The target is the putative restriction endonuclease domain-containing protein from Microseira wollei.

Target sequence: MLVGTNFGIGAIVEDNLVIKAPDWFYVRSVLPTNPPNQTRRSYTPNLQGEVTAIVMEFLSETEGGEYSIKSKYPPGKWYYYERILQVPNYAIFALDAGWLELYQLDDGGRYQLQ

Starting binder sequence: DLAKAILKILKRLVKENKHPTKDDIKEIANLIVFILHSKYSNEDDFIKDLKKAFKLLFKFLKAVDNGDGGYGEFIMEKILDVINQ

Co-folded model of the target and the binder:
């Protein structure tokens, strides 16, 4: 398994590399690094392991990109996790605002609040 | 002894009555994943219990933030029930 903090998840979108760094993420199964025990600097689903199962973001008072559905390059975080990576579970921790949201992809590939 | 590590962090947060940091939350999330991942072969059951633990963790953090240490300790026991201390 892989648990990542503050390093990027990469994908190729229309022949461009997109990298976004969630605050925290979990992957069930990953290939070993080459050479072994090397520190990962990024994770690319479907090349280095399985699709990221959970992404978690902490809602920032100074940045609000966690909800960005911008589809035009470079995509917003919500669009990236939902449509490009298809991360099944997206958690938004808004501790200062006083709520937790857990989103899960439905059969149509859209996040639904749990 | 990952469950003891979680308890130590949670008890510290209650005792100090401090607003938890992002790093506190990340550390607890990592520990919960390591405990639950070792217990489940079924990913769906693992994810279900992990989400339940996240919901309980949020309630715990709210209790600490509100200065309600008694409710915080109650929720801490519920978190331990999920992770099978």
């Amino acid at each position: 398994m892989l648990v990542g903090t503050n390093f990027g998840i990469g994908a190729i979108v229309e022949d461009n590399l997109v990298i976004k760094a969630p605050d925290w993420f979990y992957v069930r199964s990953v290939l070993p690094t080459n050479p072994p025990n090397q520190t990962r600097r990024s994770y690319t689903p479907n090349l280095q392991g399985e699709v990221t199962a959970i992404v978690m973001e902490f809602l920032s008072e100074t940045e609000g990109g966690e909800y960005s559905i911008k589809s035009k390059y470079p995509p917003g975080k919500w669009y990236y996790y939902e449509r490009i990576l298809q991360v099944p579970n997206y958690a938004i921790f808004a501790l200062d605002a006083g709520w937790l949201e857990l989103y899960q992809l439905d059969d149509g590939g859209r996040y639904q609040l749990q | 002894d990952l469950a003891k590590a979680i308890l130590k962090i949670l008890k510290r947060l209650v005792k100090e009555n401090k607003h938890p940091t992002k790093d506190d939350i990340k550390e607890i999330a990592n520990l919960i994943v390591f405990i639950l991942h070792s217990k489940y072969s079924n990913e769906d059951d693992f994810i279900k219990d992990l989400k339940k633990a996240f919901k309980l963790l949020f309630k715990f953090l709210k209790a600490v933030d509100n200065g309600d240490g008694g409710y915080g300790e109650f929720i801490m026991e519920k978190i331990l029930d999920v992770i099978n201390q």

All structures and binding outcomes here were predicted by computation, and none was measured.

The first candidate put arginine in place of the binder's Lys22, which lay against the target's Phe58, and isoleucine in place of Val33, which touched the target's Met1, Val3, Trp24 and Tyr26. In the prediction, the pair seemed to diminish affinity sharply, so the starting design remained the template, the best design so far. No reliable complex emerged. Isoleucine may have overfilled a snug site, but the two mutations could not be judged separately.

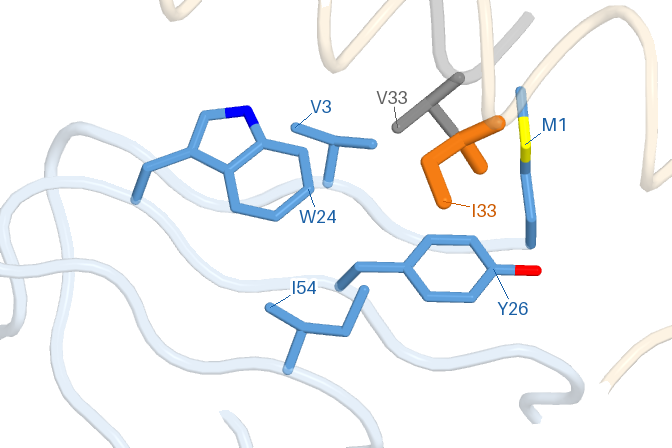
Isoleucine in place of Val33 near the target's Met1, Val3, Trp24 and Tyr26, with the old side chain gray, the new one orange and target residues blue. In every panel, a dashed line is a polar contact in that particular model; the text follows the consensus of the predictions, so the two can differ.

Next came asparagine in place of Ala29, which touched the target's Trp24, and alanine in place of the binder's Phe58, which met the target's Phe93, Gly98, Trp99 and Leu100. It seemed from the model that this variant bound more strongly, and it became the template. Asn29 still touched Trp24, and Ala58 kept Phe93 and Trp99. The binder's Ile25 now reached Phe93, while its His19 hydrogen-bonded to the backbone of Leu95. Removing the ring may have let the binder settle closer, though Asn29 could also have contributed.

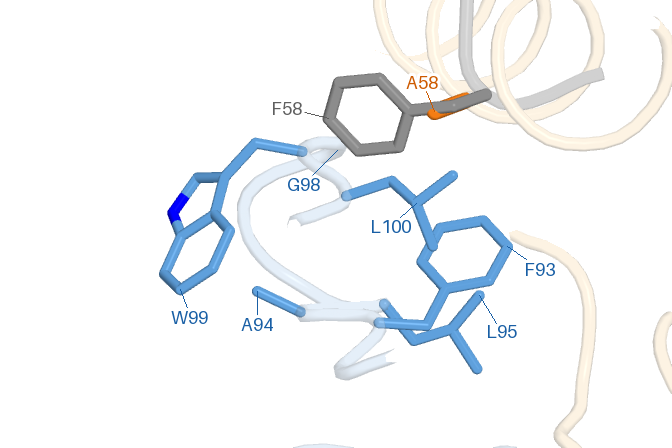
Alanine in place of the binder's Phe58, with the target's Phe93, Gly98, Trp99 and Leu100.

Arginine was then tried in place of the binder's Leu57, which only grazed the target's Phe93. This mutation was expected to weaken binding greatly and was dropped. The binder had no dependable placement on the target. Leu57 may have mattered for packing the binder's own helices, a job poorly suited to a charged side chain.

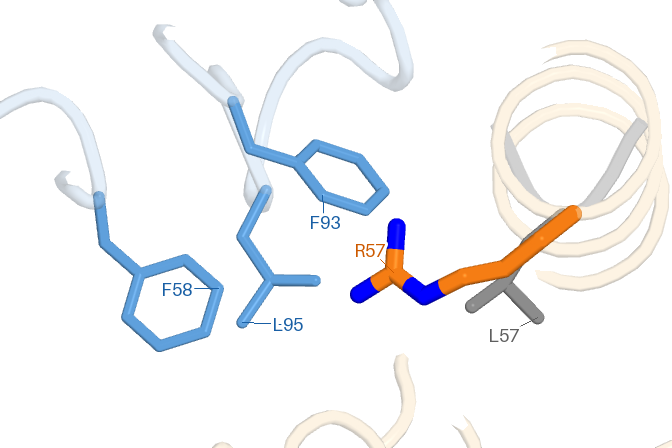
Arginine in place of Leu57, overlaid on the template's pose near the target's Phe58, Phe93 and Leu95.

Another candidate had lysine in place of the binder's Phe54, whose ring rested on the target's Trp24, Ile54 and Met56. Judged against the template, its predicted hold was far looser. Again the model settled on no convincing arrangement. Lysine probably brought a charge onto a hydrophobic patch where it had no partner, while giving up the ring's broad contact.

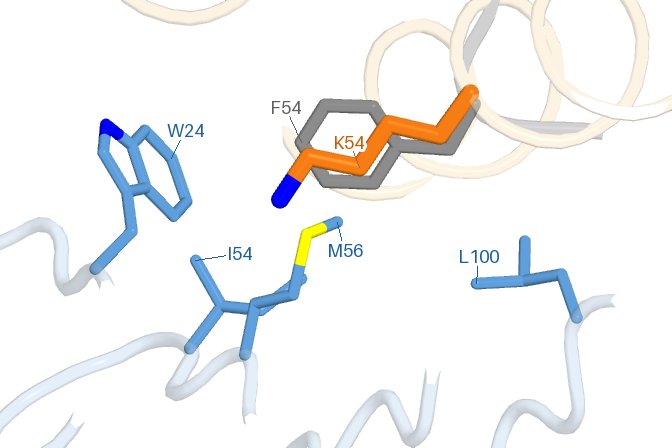
Lysine in place of Phe54, overlaid on the template's pose near the target's Trp24, Ile54 and Met56.

Isoleucine in place of the binder's Ala58, which touched the target's Phe93 and Trp99, was paired with leucine in place of Asp65, which brushed the target's Leu95 and Asp96. The computed result was that they probably left the binder binding much less tightly. Ile58 added contacts with Gly98 and Leu100, as the original phenylalanine had, while Leu65 found no lasting partner. Farther away, the binder's Lys51 lost its hydrogen bond to Asn89. Bulk at position 58 may have shifted the helix, although Leu65 could have shared the blame.

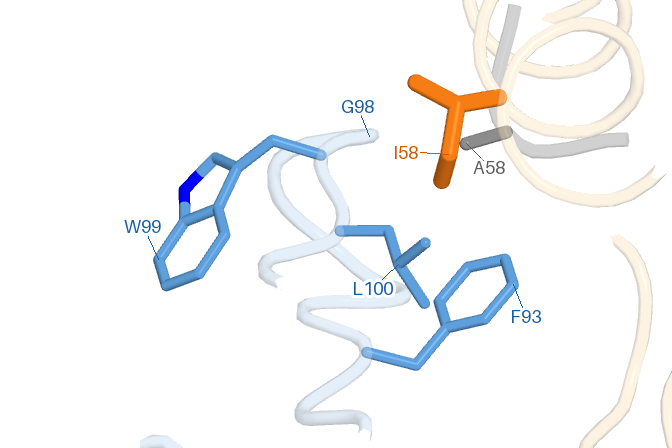
Isoleucine in place of Ala58, with the target's Phe93, Gly98, Trp99 and Leu100.

The binder's Lys51 hydrogen-bonded to the target's Asn89 and Gln104 and lay along Asn89 and Leu102. A candidate with glutamate in place of Lys51 was flagged by the prediction as probably looser than the template. Glu51 kept only the Leu102 contact, and the binder's Lys55 came away from that residue. The shorter, acidic side chain apparently replaced neither lysine's hydrogen bonds nor its packing against Asn89.

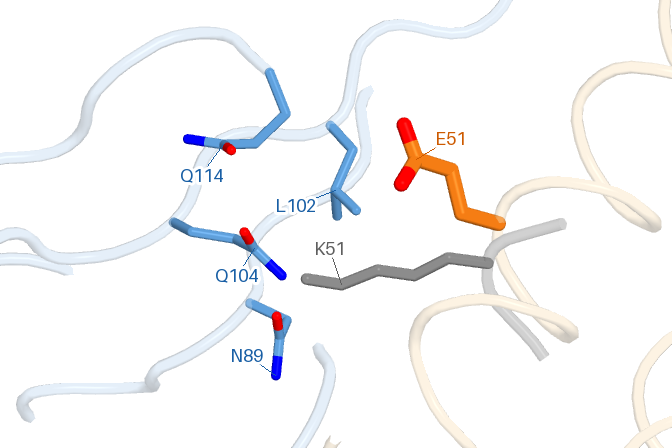
Glutamate in place of Lys51, with the target's Asn89, Leu102 and Gln104.

Methionine in place of the binder's Phe34, which touched the target's Met1, seemed to leave modelled affinity intact, and the template stayed as it was. Met34 also touched Met1, suggesting that this contact did not need an aromatic ring.

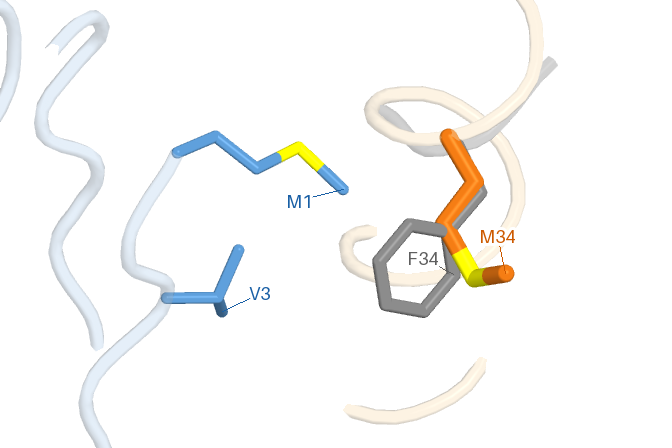
Methionine in place of Phe34, with the target's Met1 and Val3.

The following candidate combined alanine in place of the binder's Lys55, which rested on the target's Leu102, with phenylalanine in place of Leu57, at the edge of the target's Phe93. It seemed from the computation that this variant bound far less strongly. Phe57 made fuller contact with Phe93, but Ala55 had no stable partner and the binder's Lys51 lost its bond to Asn89. Uncovering Leu102, crowding the helices with a ring, or both could have been responsible.

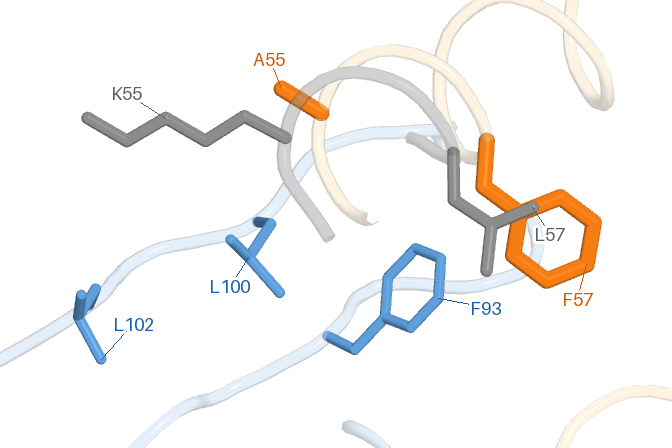
Alanine in place of Lys55 and phenylalanine in place of Leu57, with the target's Phe93, Leu100 and Leu102.

Threonine in place of the binder's Asn29, beside the target's Trp24, came with aspartate in place of Glu43, which hydrogen-bonded to the target's Tyr26 and touched Arg28. The pair was expected to weaken binding. Thr29 still met Trp24. Asp43 formed a salt bridge with Arg28, but lost the Tyr26 bond and sat near the target's Glu50. Repulsion between these acids may have offset the bridge, or threonine, which branches close to the backbone, may have suited the helix poorly.

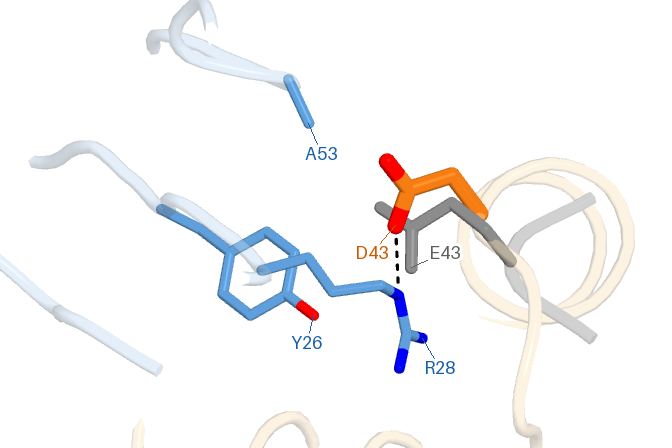
Aspartate in place of Glu43, with the target's Tyr26, Arg28 and Ala53.

Leucine was tried in place of the binder's Lys51, the partner of the target's Asn89, Leu102 and Gln104. Against the template, the predicted hold was neither firmer nor looser, and lysine was retained. Leu51 made no hydrogen bonds, but kept the packing against Asn89 and Leu102 and added the target's Ile54. Hydrophobic contact could apparently make up for the lost bonds.

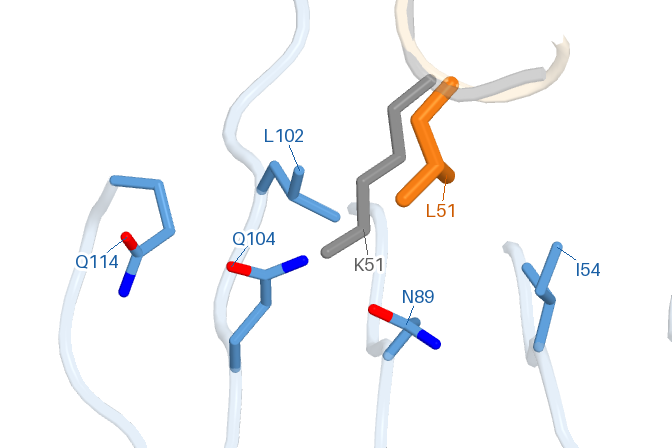
Leucine in place of Lys51, with the target's Ile54, Asn89, Leu102 and Gln104.

Phenylalanine in place of the binder's Leu50, which just reached the target's Trp24 and Ile54, probably left it binding less tightly, according to the model. The ring pressed on both residues, but the binder's Lys26 lost its hydrogen bond to Asn6, Asn30 left Val3, and Val33 left Met1. The added bulk may have displaced the neighboring helix, buying local contact at a cost elsewhere.

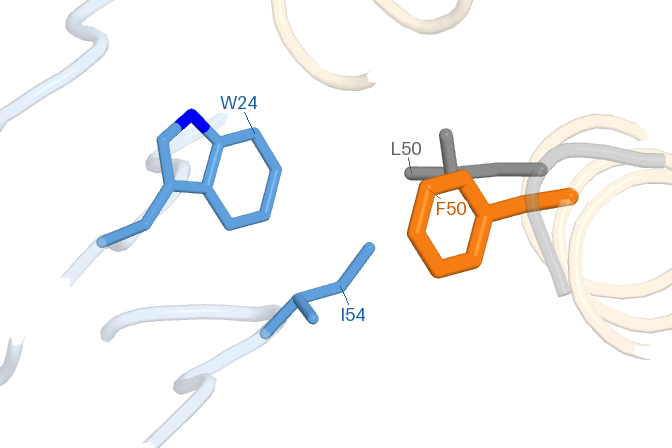
Phenylalanine in place of Leu50, with the target's Trp24 and Ile54.

Next were glutamate in place of the binder's Lys22, which touched the target's Phe58, and serine in place of Lys51, which bonded to the target's Asn89 and Gln104. This candidate was flagged as probably looser in predicted binding. Glu22 kept the Phe58 contact but brought a negative charge near the target's Asp23, while Ser51 scarcely reached Leu102 and lost both bonds. Either the repulsion or the vacated space could have explained the decline.

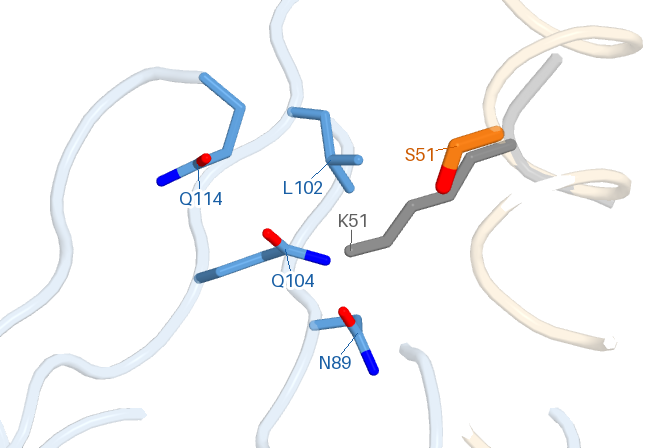
Serine in place of Lys51, with the target's Asn89, Leu102 and Gln104.

Isoleucine in place of the binder's Thr21 was combined with alanine in place of Leu57; the old residues lightly touched the target's Leu95 and Phe93, respectively. Together the mutations seemed to diminish computed affinity severely. No trustworthy complex was obtained, and such light contacts did not explain the loss. Alanine may have left a cavity inside the binder, but the effect of Ile21 was unknown.

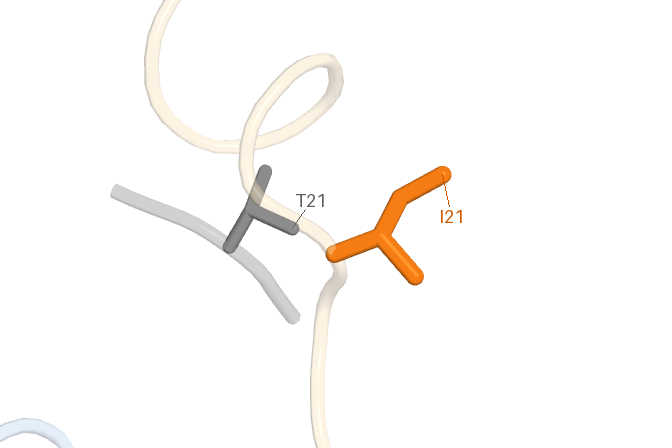
Isoleucine in place of Thr21, overlaid on the template's pose, with no target residue near enough to draw.

Another candidate carried tyrosine in place of the binder's Glu43, the partner of the target's Tyr26 and Arg28, and phenylalanine in place of Ile47, which skimmed the target's Tyr26, Ala53 and Asn89. It seemed in the model to bind about as strongly as the template and was not kept. Tyr43 touched Arg28 and Ala53 and hydrogen-bonded to the target's Glu50, while Phe47 met Ala53, Pro88 and Asn89. These gains may have been cancelled as the binder's Val33 left Met1 and Val3.

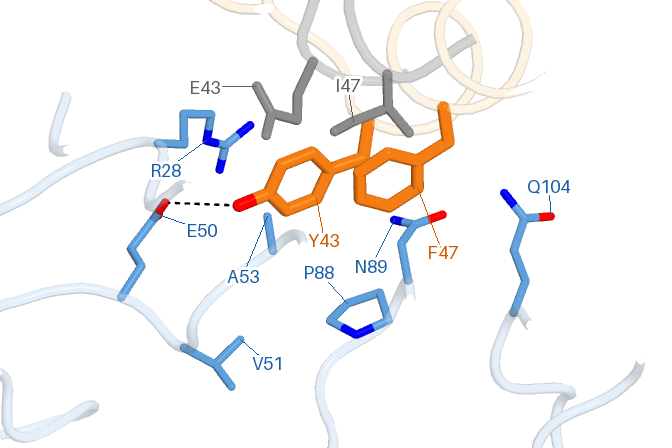
Tyrosine in place of Glu43 and phenylalanine in place of Ile47, with the target's Arg28, Glu50, Ala53, Pro88 and Asn89.

Arginine was placed at the binder's position 26, in place of a lysine that touched the target's Thr5, Asp23 and Phe58 and hydrogen-bonded to Asn6. The mutation was expected to improve binding, and this candidate became the template. Arg26 kept Thr5 and Phe58 and gave up Asn6, but formed a salt bridge with Asp23 and a hydrogen bond to its backbone. Arginine's broad guanidinium group offers several hydrogen-bond donors, which probably let it engage both parts of the aspartate at once.

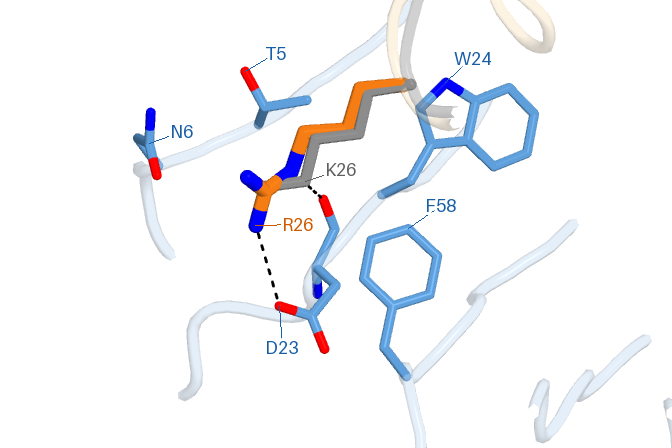
Arginine in place of Lys26, with the target's Thr5, Asn6, Asp23 and Phe58.

On this template, glutamine was tried in place of Lys51, which still contacted the target's Asn89, Leu102 and Gln104. The candidate's predicted hold was looser. Gln51 bonded to Asn89 and touched Leu102, but lost the Gln104 bond and the packing along Asn89. Like glutamate and serine, it seemed to offer neither lysine's reach nor leucine's compensating hydrophobic contact.

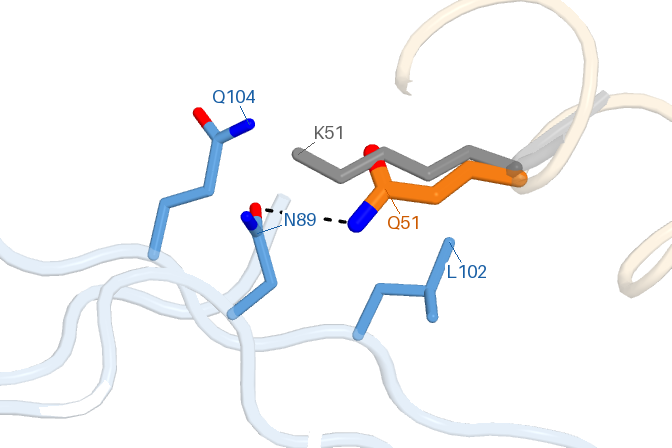
Glutamine in place of Lys51, with the target's Asn89, Leu102 and Gln104.

Glutamine in place of the binder's Phe34, next to the target's Met1, accompanied valine in place of Leu61, which lay on the target's Phe93 and Leu95. By the prediction, they probably left it binding just as tightly, and neither was adopted. Gln34 kept Met1, while Val61 kept Leu95 and traded Phe93 for Gly98. Both positions appeared to allow some variation as long as contact was maintained.

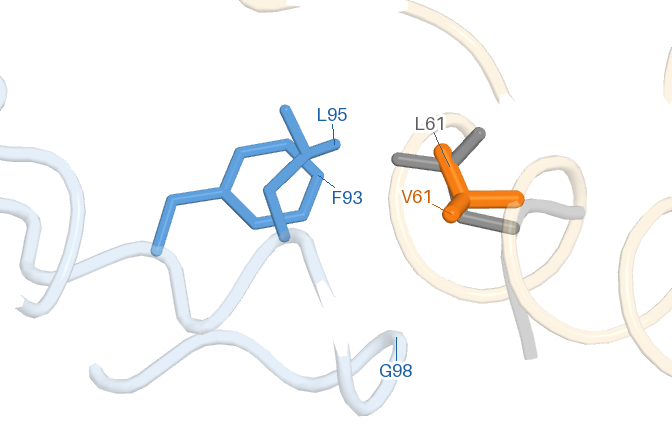
Valine in place of Leu61, with the target's Phe93, Leu95 and Gly98.

Glutamine in place of the binder's Glu43, which met the target's Tyr26 and Arg28, was joined by leucine in place of Ile47, now resting on the target's Tyr26 and Ile54. The model flagged this candidate as probably indistinguishable from the template, which was retained. Gln43 hydrogen-bonded to Arg28 instead of Tyr26, and Leu47 only brushed Asn89. This suggested that position 43 needed no negative charge and that Ile47's contacts were not essential.

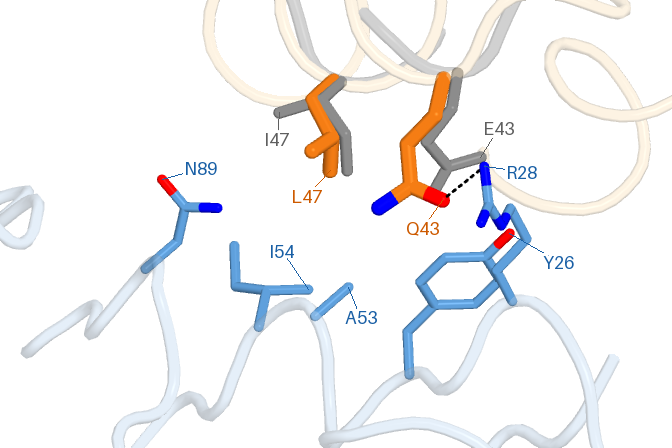
Glutamine in place of Glu43 and leucine in place of Ile47, with the target's Tyr26, Arg28, Ile54 and Asn89.

Serine in place of the binder's Asp65, at the fringe of the target's Asp96 and Ala97, seemed to leave predicted affinity intact and was not carried forward. Ser65 made the same faint contacts, so the aspartate probably contributed little.

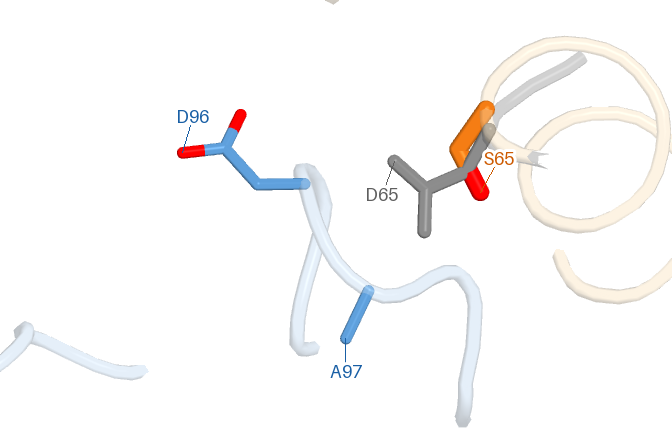
Serine in place of Asp65, with the target's Asp96 and Ala97.

The best design overall carried arginine in place of Lys26, asparagine in place of Ala29 and alanine in place of Phe58. It was predicted to bind far better than the starting design, with a confidently modelled interface.

Final binder sequence: DLAKAILKILKRLVKENKHPTKDDIREINNLIVFILHSKYSNEDDFIKDLKKAFKLLAKFLKAVDNGDGGYGEFIMEKILDVINQ

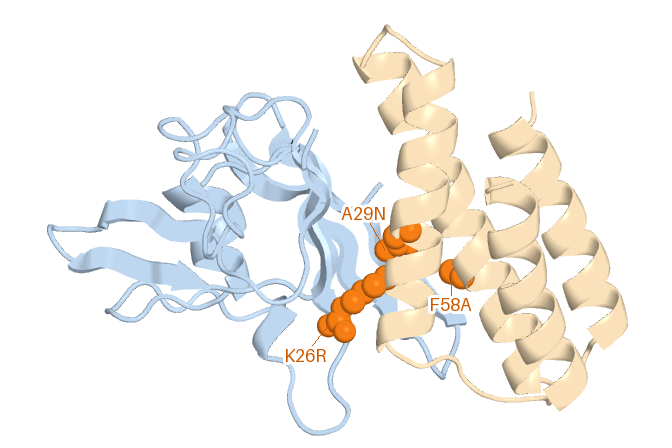
The final complex, with the target pale blue, the binder pale orange and the side chains that differ from the start as orange spheres.

The predictions favored a binder whose second and third helices covered the target's hydrophobic strand residues without crowding them. They favored keeping the binder's Phe54 on the target's Trp24 and Met56, Val33 among Met1, Val3, Trp24 and Tyr26, and leucines at binder positions 50 and 57. Alanine at 58, facing Phe93 and Trp99, was favored together with asparagine at 29, beside Trp24. The clearest single gain was arginine at 26, paired with the target's Asp23. Position 51 did best with lysine reaching the target's Asn89 and Gln104, or leucine packing on Asn89 and Leu102. Binder positions 34, 43, 47, 61 and 65 tolerated some substitutions without predicted gain.

The predictions disfavored lysine at binder position 54, arginine at 57, phenylalanine at 50, and glutamate or glutamine at 51. Paired mutations gave less certain warnings against serine at 51, bulk at 58, resizing Leu57, shortening Lys55, and putting acids near the target's Asp23 or Glu50.